# Side-chain swaps in a minibinder for a BlaI/MecI/CopY regulator

The target is a BlaI/MecI/CopY family transcriptional regulator from Eubacteriales, or possibly one domain of it. Its site is a long, mostly helical surface that mixes aromatic, aliphatic and charged side chains.

Target sequence: MKDCRLTEAETKFAEIIWANGPLKSSELVRLCEGSLNWKKSTTYTMLKRLEDKGIFQNENGLVRSLIGKEDFYAEQSKQFVAETFEGSLPRFVAAFARRKKLSEKEIDELQKLIDEHRGE

The binder has 94 residues and meets the site with two helices.

Starting design: SEIEAEIAEIERWQRHLRRPLKQLERRESVFAEAVRELEAGGIKSAADRRRYRSARSLLSFVRFLMALIKSLLRVLERWRKEDEAELAAERAAQ

The two are predicted to dock like this:
Amino acid sequence: MKDCRLTEAETKFAEIIWANGPLKSSELVRLCEGSLNWKKSTTYTMLKRLEDKGIFQNENGLVRSLIGKEDFYAEQSKQFVAETFEGSLPRFVAAFARRKKLSEKEIDELQKLIDEHRGE
Amino acid sequence: SEIEAEIAEIERWQRHLRRPLKQLERRESVFAEAVRELEAGGIKSAADRRRYRSARSLLSFVRFLMALIKSLLRVLERWRKEDEAELAAERAAQ
Repeated sequence: MKDCRLTEAETKFAEIIWANGPLKSSELVRLCEGSLNWKKSTTYTMLKRLEDKGIFQNENGLVRSLIGKEDFYAEQSKQFVAETFEGSLPRFVAAFARRKKLSEKEIDELQKLIDEHRGE
Repeated sequence: SEIEAEIAEIERWQRHLRRPLKQLERRESVFAEAVRELEAGGIKSAADRRRYRSARSLLSFVRFLMALIKSLLRVLERWRKEDEAELAAERAAQ
């Protein structure tokens, strides 16, 4: 799986497949029409998009998951941490360290969070 | 002014942190549901036990990150309020 990021629409679609799959693409079209008010063409376009991302497979009209919901969200969490916090925490510190001061309460709160996680 | 520029920087960081926080909330919900389902339905197989441990570990990690981000957002809000008060005092003295 190359990219774990999904739009809101893609997420709703993926969850329909995880909840109902494996299933025929014709049944998927019916489910998306009913719950998302999507045209058939929209459903197939989205299915192709998520198939290209390696999440689902459409094999002769049978749609199945290549990655389960929990595994997908686990990998997505790892990717979001890497993308969001790579450089962000050092930059946050650099931006404010000379000009601003953490209160004692704030220092204690952050230390407590770190200690609790480290003890895992 | 320097104060105004700092307020803008603080607000930029608040926006930068709020987006991943919303994403983590969704993931926390998924992992919490998996934990609840396994606890309610029973852990019947080796696969269930592995899934349960994984979901619990990820739930704990996501909750840690959410708490960290929320703490940083509170710090940024306090700094923003300090700067807003300083700016207001500066303008009143002119």

Every structure and every shift in binding described here comes from computation, not measurement.

## 1. Ser60 and Arg78

What would you predict for target engagement with tyrosine in place of the binder's Ser60 and leucine in place of Arg78?

Result: Probably far weaker engagement, so the starting design stays.

Arg78, on helix 2, forms a salt bridge with target Glu106 and a hydrogen bond to the backbone of Lys101, while Ser60 only grazes target Glu120. A leucine side chain can make neither bond, a plausible cost. However, the variant has no reliably modelled complex, and the bulky tyrosine may share the blame.

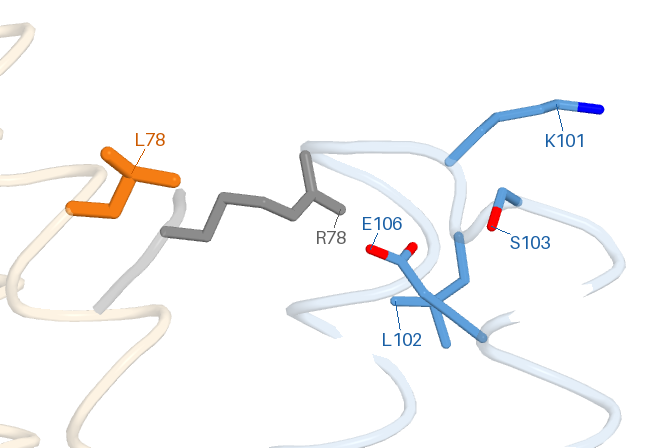
Leucine (orange) in place of Arg78 (gray), with target Lys101, Leu102, Ser103 and Glu106 in blue. Only one of the repeated predictions is pictured each time, with dashes for its possible hydrogen bonds; some don't hold up in repeat predictions, and the text doesn't count them.

## 2. Phe31

Does the binder bind the target better with leucine in place of Phe31?

Result: No, predicted binding is about the same, and Phe31 stays.

On helix 1, Phe31 rests against target Tyr73, whereas leucine just brushes Ser77. The contacts do not explain why losing the ring pairing costs so little.

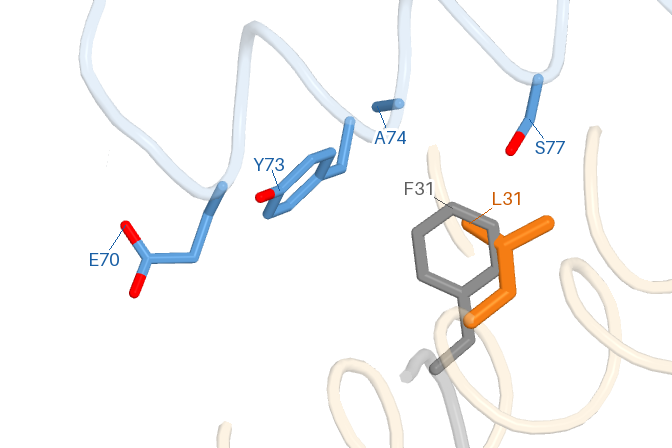
Leucine in place of Phe31, near target Tyr73, Ala74 and Ser77.

## 3. Arg27

Would phenylalanine in place of Arg27 hurt how this binder sticks to the target?

Result: No, it is predicted to help, and this variant becomes the best design so far.

Arg27, on helix 1, lies against target Tyr73 and Gln76 and hydrogen-bonds to the latter. Phenylalanine gives up that bond but keeps both neighbours and adds Ser77 and Phe80. A ring seems to suit this aromatic patch, even though binder Glu82 loses its salt bridge to target Lys100.

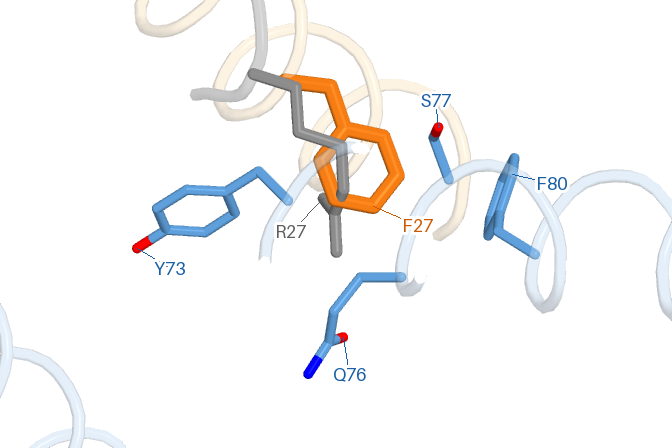
Phenylalanine in place of Arg27, with target Tyr73, Gln76, Ser77 and Phe80.

## 4. Asp83

Does threonine in place of Asp83 make this binder stickier?

Result: No, it is modelled as about equally sticky, and Asp83 stays.

Late in helix 2, a salt bridge to target Lys100 becomes a hydrogen bond. Binder Pro20 and Ile69 also pick up target Thr84 and Phe85, respectively. A neutral polar partner may be enough for this lysine.

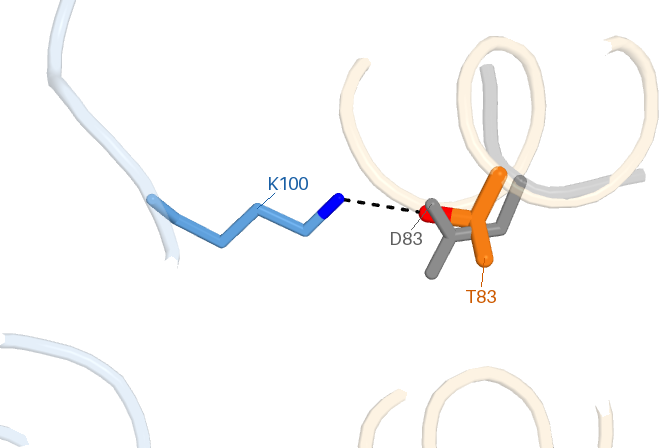
Threonine in place of Asp83, beside target Lys100.

## 5. Val75

What follows for target engagement with isoleucine in place of Val75?

Result: Probably no change, so valine is retained.

Both branched side chains reach from helix 2 to target Leu102 and Glu106, so the extra carbon finds no new partner. Binder Ser60 gains a hydrogen bond to target Glu120, and Glu82 regains its salt bridge to target Lys100, without evident benefit.

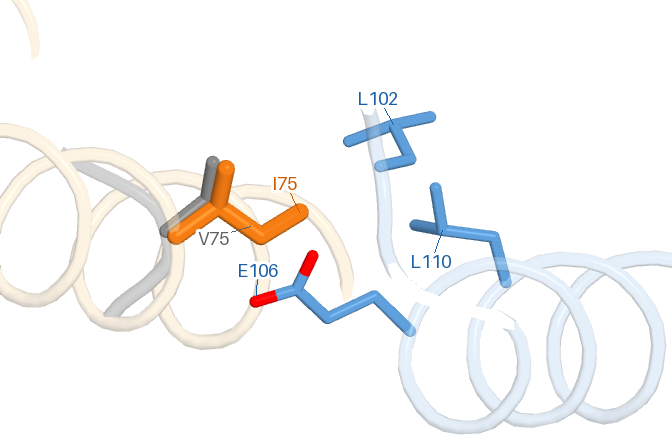
Isoleucine in place of Val75, near target Leu102, Glu106 and Leu110.

## 6. Leu58 and Val75

Does the binder bind better with phenylalanine in place of Leu58 and asparagine in place of Val75?

Result: No, predicted binding is far worse, and neither swap is kept.

On helix 2, Leu58 meets target Ala74, and Val75 meets target Leu102 and Glu106. The variant's placement is too uncertain to give new contacts. The ring may crowd Ala74, or the polar amide may sit poorly against Leu102, but the effects cannot be separated.

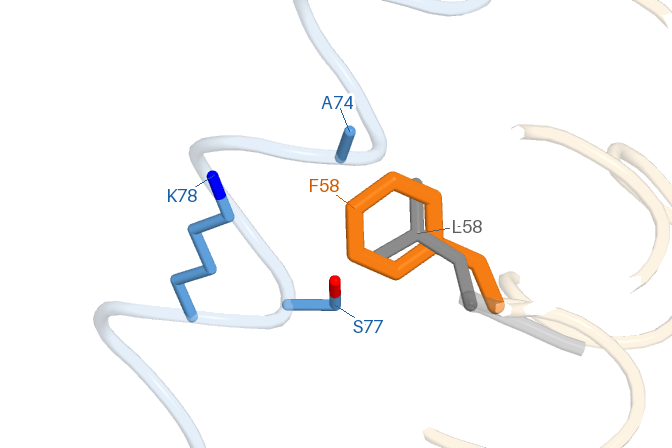
Phenylalanine in place of Leu58, near target Ala74, Ser77 and Lys78.

## 7. Leu24

Would valine in place of Leu24 hurt the binder's hold?

Result: No, no real effect is expected, and Leu24 stays.

Either side chain touches target Phe80 from helix 1, and in the variant binder Leu65 joins in against that ring. A shorter nonpolar group appears sufficient here.

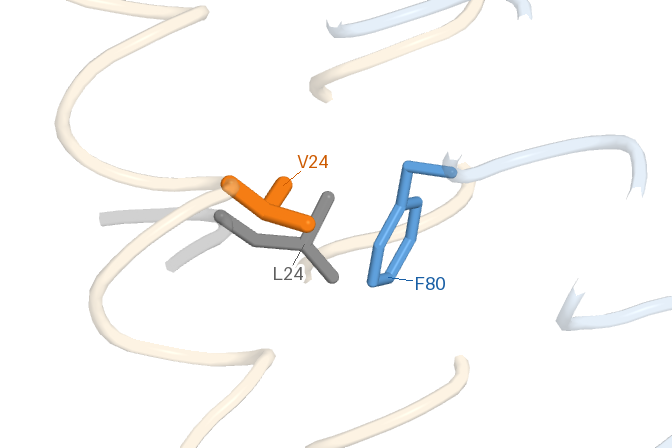
Valine in place of Leu24, beside target Phe80.

## 8. Leu68 and Glu82

How would engagement change with arginine in place of Leu68 and tyrosine in place of Glu82?

Result: It is predicted to be far weaker, and both swaps are dropped.

On helix 2, Leu68 lightly touches target Leu89, Leu110 and Leu113, while Glu82 skims target Lys100. Burying a charge among leucines is usually costly, which makes arginine the likelier culprit. That remains an inference, since the swaps come together and yield no dependable bound structure.

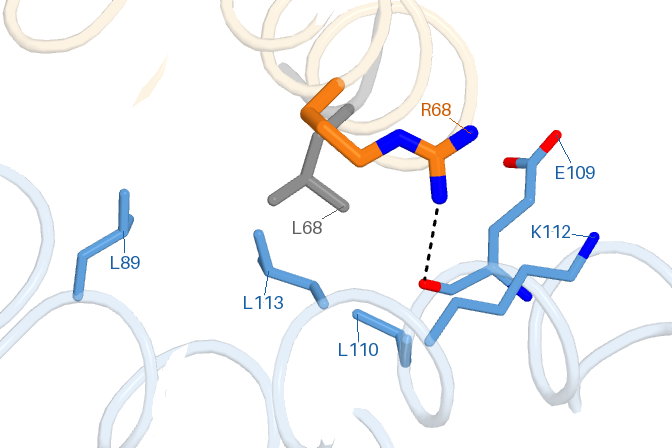
Arginine in place of Leu68, near target Leu89, Leu110 and Leu113.

## 9. Pro20 and Ser54

What would you predict with glutamate in place of Pro20 and arginine in place of Ser54?

Result: Probably stronger engagement, and both swaps enter the best design so far.

Glu20 keeps proline's contact with target Phe80 and adds a hydrogen bond to Ser88. Removing proline may also steady helix 1. On helix 2, Ser54 has no lasting partner, but the longer arginine forms a salt bridge with target Asp71 and leans on Ala74. Either swap, or both, could supply the gain.

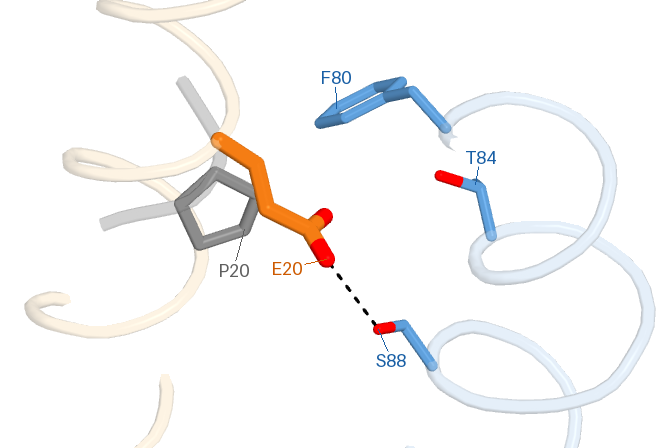
Glutamate in place of Pro20, with target Phe80, Thr84 and Ser88.

## 10. Glu20

Does the binder bind better with histidine in place of Glu20?

Result: No, computed binding is about the same, so Glu20 stays.

Histidine preserves both the contact with target Phe80 and the hydrogen bond to Ser88, suggesting that this position does not need a negative charge.

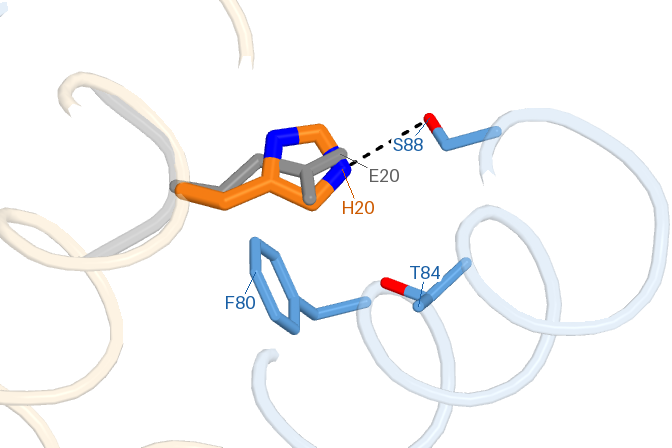
Histidine in place of Glu20, with target Phe80, Thr84 and Ser88.

## 11. Glu9

Would methionine in place of Glu9 hurt how this binder sticks?

Result: No, the prediction shows no real effect, and Glu9 stays.

Early in helix 1, glutamate lies against target Phe96 and pairs with Arg99. Methionine keeps Phe96 and trades the salt bridge for contact with Ala95. The added nonpolar packing may offset the lost attraction.

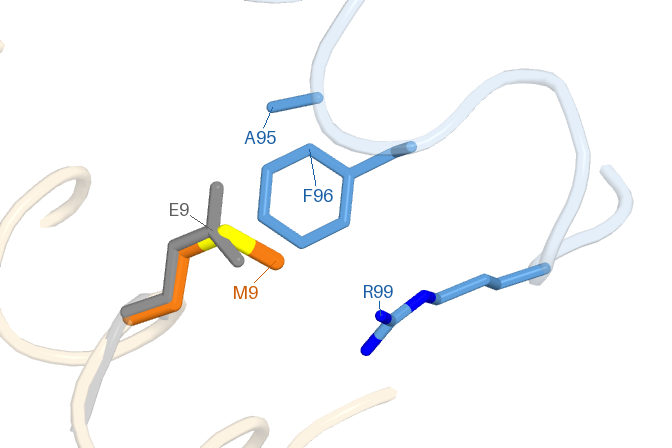
Methionine in place of Glu9, near target Ala95, Phe96 and Arg99.

## 12. Phe64

Does glutamine in place of Phe64 make this binder stickier?

Result: No, it is predicted to be about equally sticky, and Phe64 stays.

The helix 2 ring sits against target Leu113 and His117. Glutamine instead touches Glu116 and hydrogen-bonds to the His117 backbone. Binder Leu65 gains target Val81 and Thr84, and Leu68 gains target Phe85, while Phe61 loses target Val81. These exchanges seem to balance.

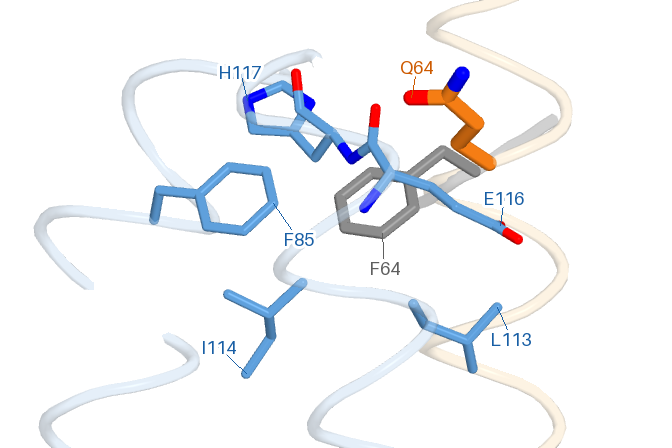
Glutamine in place of Phe64, near target Leu113, Glu116 and His117.

## 13. Ser71 and Val75

What follows for engagement with asparagine in place of Ser71 and alanine in place of Val75?

Result: No change is predicted, and neither swap is carried forward.

On helix 2, Ser71 only skims target Glu109, Leu110 and Leu113, whereas asparagine settles against Leu110. Alanine largely withdraws from target Leu102 and Glu106, and binder Leu17 gains target Phe92. Valine's bulk is either dispensable or compensated by the new contacts.

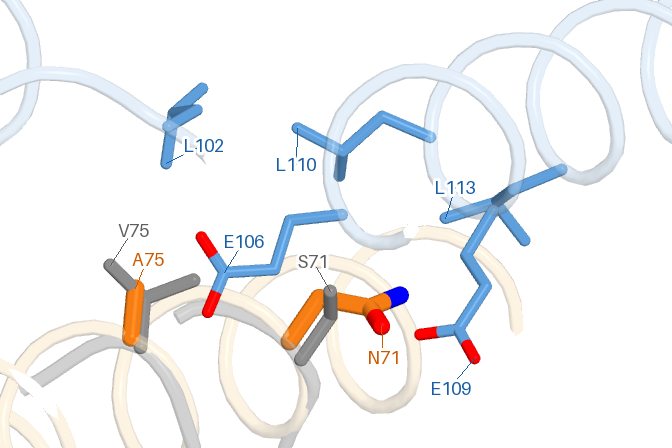
Asparagine in place of Ser71 and alanine in place of Val75, near target Leu102, Glu106 and Leu110.

## 14. Phe31 and Leu68

Does the binder bind better with valine in place of Phe31 and threonine in place of Leu68?

Result: No, predicted binding is far worse, and both swaps are dropped.

Phe31 by now spans target Tyr73, Ala74 and Ser77, none of which valine holds. Threonine retains only a faint touch on Leu113 in the target's leucine cluster. Binder Glu6 also loses its salt bridge to target Lys100, and Arg26 its contact with target Tyr73. Separating binder Glu37 from the like-charged target Glu70 apparently cannot compensate. Valine may be too short where leucine sufficed, or threonine too small and polar, but neither swap is isolated.

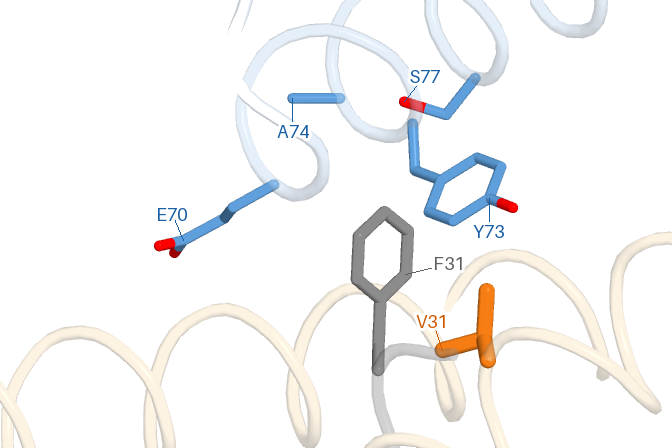
Valine in place of Phe31, near target Tyr73, Ala74 and Ser77.

## 15. Phe61

Would leucine in place of Phe61 hurt the binder's hold?

Result: No, it is actually expected to help, and the swap joins the best design so far.

Phe61, on helix 2, touches target Val81, Phe85 and His117. Leucine keeps only Val81, which binder Leu65 now reaches as well. The smaller side chain may let the helix seat more comfortably, suggesting that fit can matter more than reach.

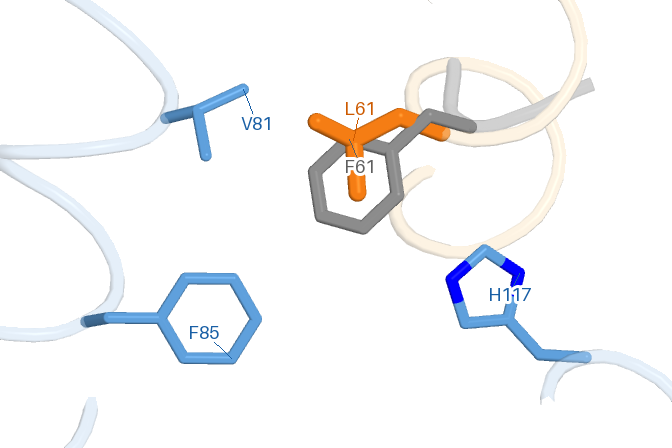
Leucine in place of Phe61, with target Val81, Phe85 and His117.

## 16. Leu58 and Leu65

Do asparagine in place of Leu58 and methionine in place of Leu65 make this binder stickier?

Result: No, it is modelled as about equally sticky, and both helix 2 leucines stay.

Methionine covers target Val81, Thr84 and Phe85 just as Leu65 does. Asparagine loosens the contact with target Ala74, which binder Arg54 loses, and Phe31 loses target Ser77. Close packing at Ala74 therefore seems optional.

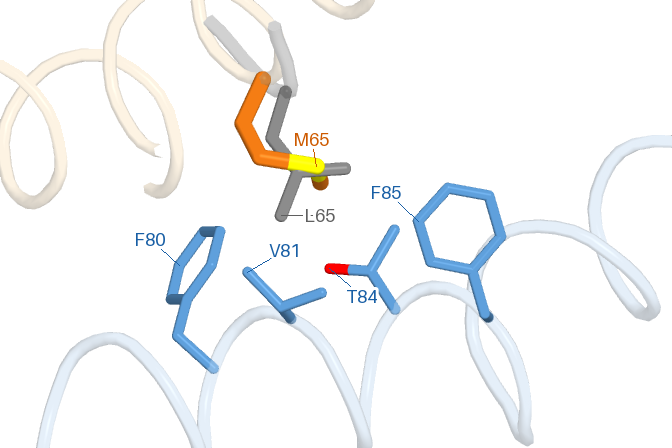
Methionine in place of Leu65, near target Val81, Thr84 and Phe85.

## 17. Arg74

What would you predict for engagement with lysine in place of Arg74?

Result: Probably no change, so Arg74 stays.

Both side chains form a salt bridge from helix 2 to target Glu109, so either positive group appears to serve.

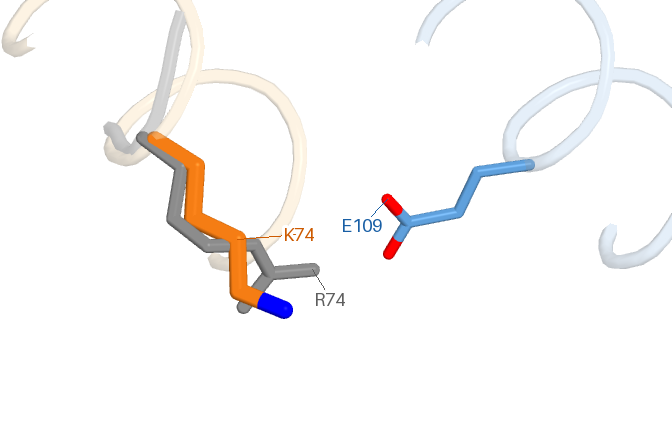
Lysine in place of Arg74, beside target Glu109.

## What this target wants

The best design overall is variant 15, with glutamate in place of Pro20, phenylalanine in place of Arg27, arginine in place of Ser54 and leucine in place of Phe61. Its predicted binding is far better than that of the start, and its interface is modelled with confidence.

Final design: SEIEAEIAEIERWQRHLRRELKQLERFESVFAEAVRELEAGGIKSAADRRRYRRARSLLSLVRFLMALIKSLLRVLERWRKEDEAELAAERAAQ

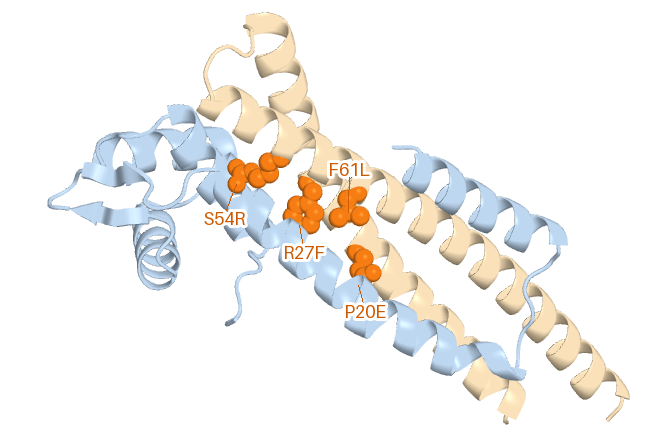
The final complex, with the target pale blue, the binder pale orange and side chains that differ from the start as orange spheres.

The predictions favor a long nonpolar face edged with polar partners. The clearest preferences are an aromatic ring at binder position 27, against target Tyr73 and Phe80, and leucine over phenylalanine at 61, against target Val81. A hydrogen-bonding residue at 20 and arginine at 54, facing target Ser88 and Asp71, are favored as a pair. Binder Trp13, Leu76 and Trp79 cover target Phe92 and Phe96, though no swap tests them.

Binder positions 9, 24, 64, 65, 71, 74 and 83 tolerate the alternatives tried. The warnings are less certain, because every large predicted loss involves two swaps. They favor keeping phenylalanine or leucine at 31, leucine at 68, an aliphatic side chain at 75 and arginine at 78. They argue against bulky rings at 58, 60 and 82, and especially against a charged or polar group facing the target's Leu89, Leu110 and Leu113.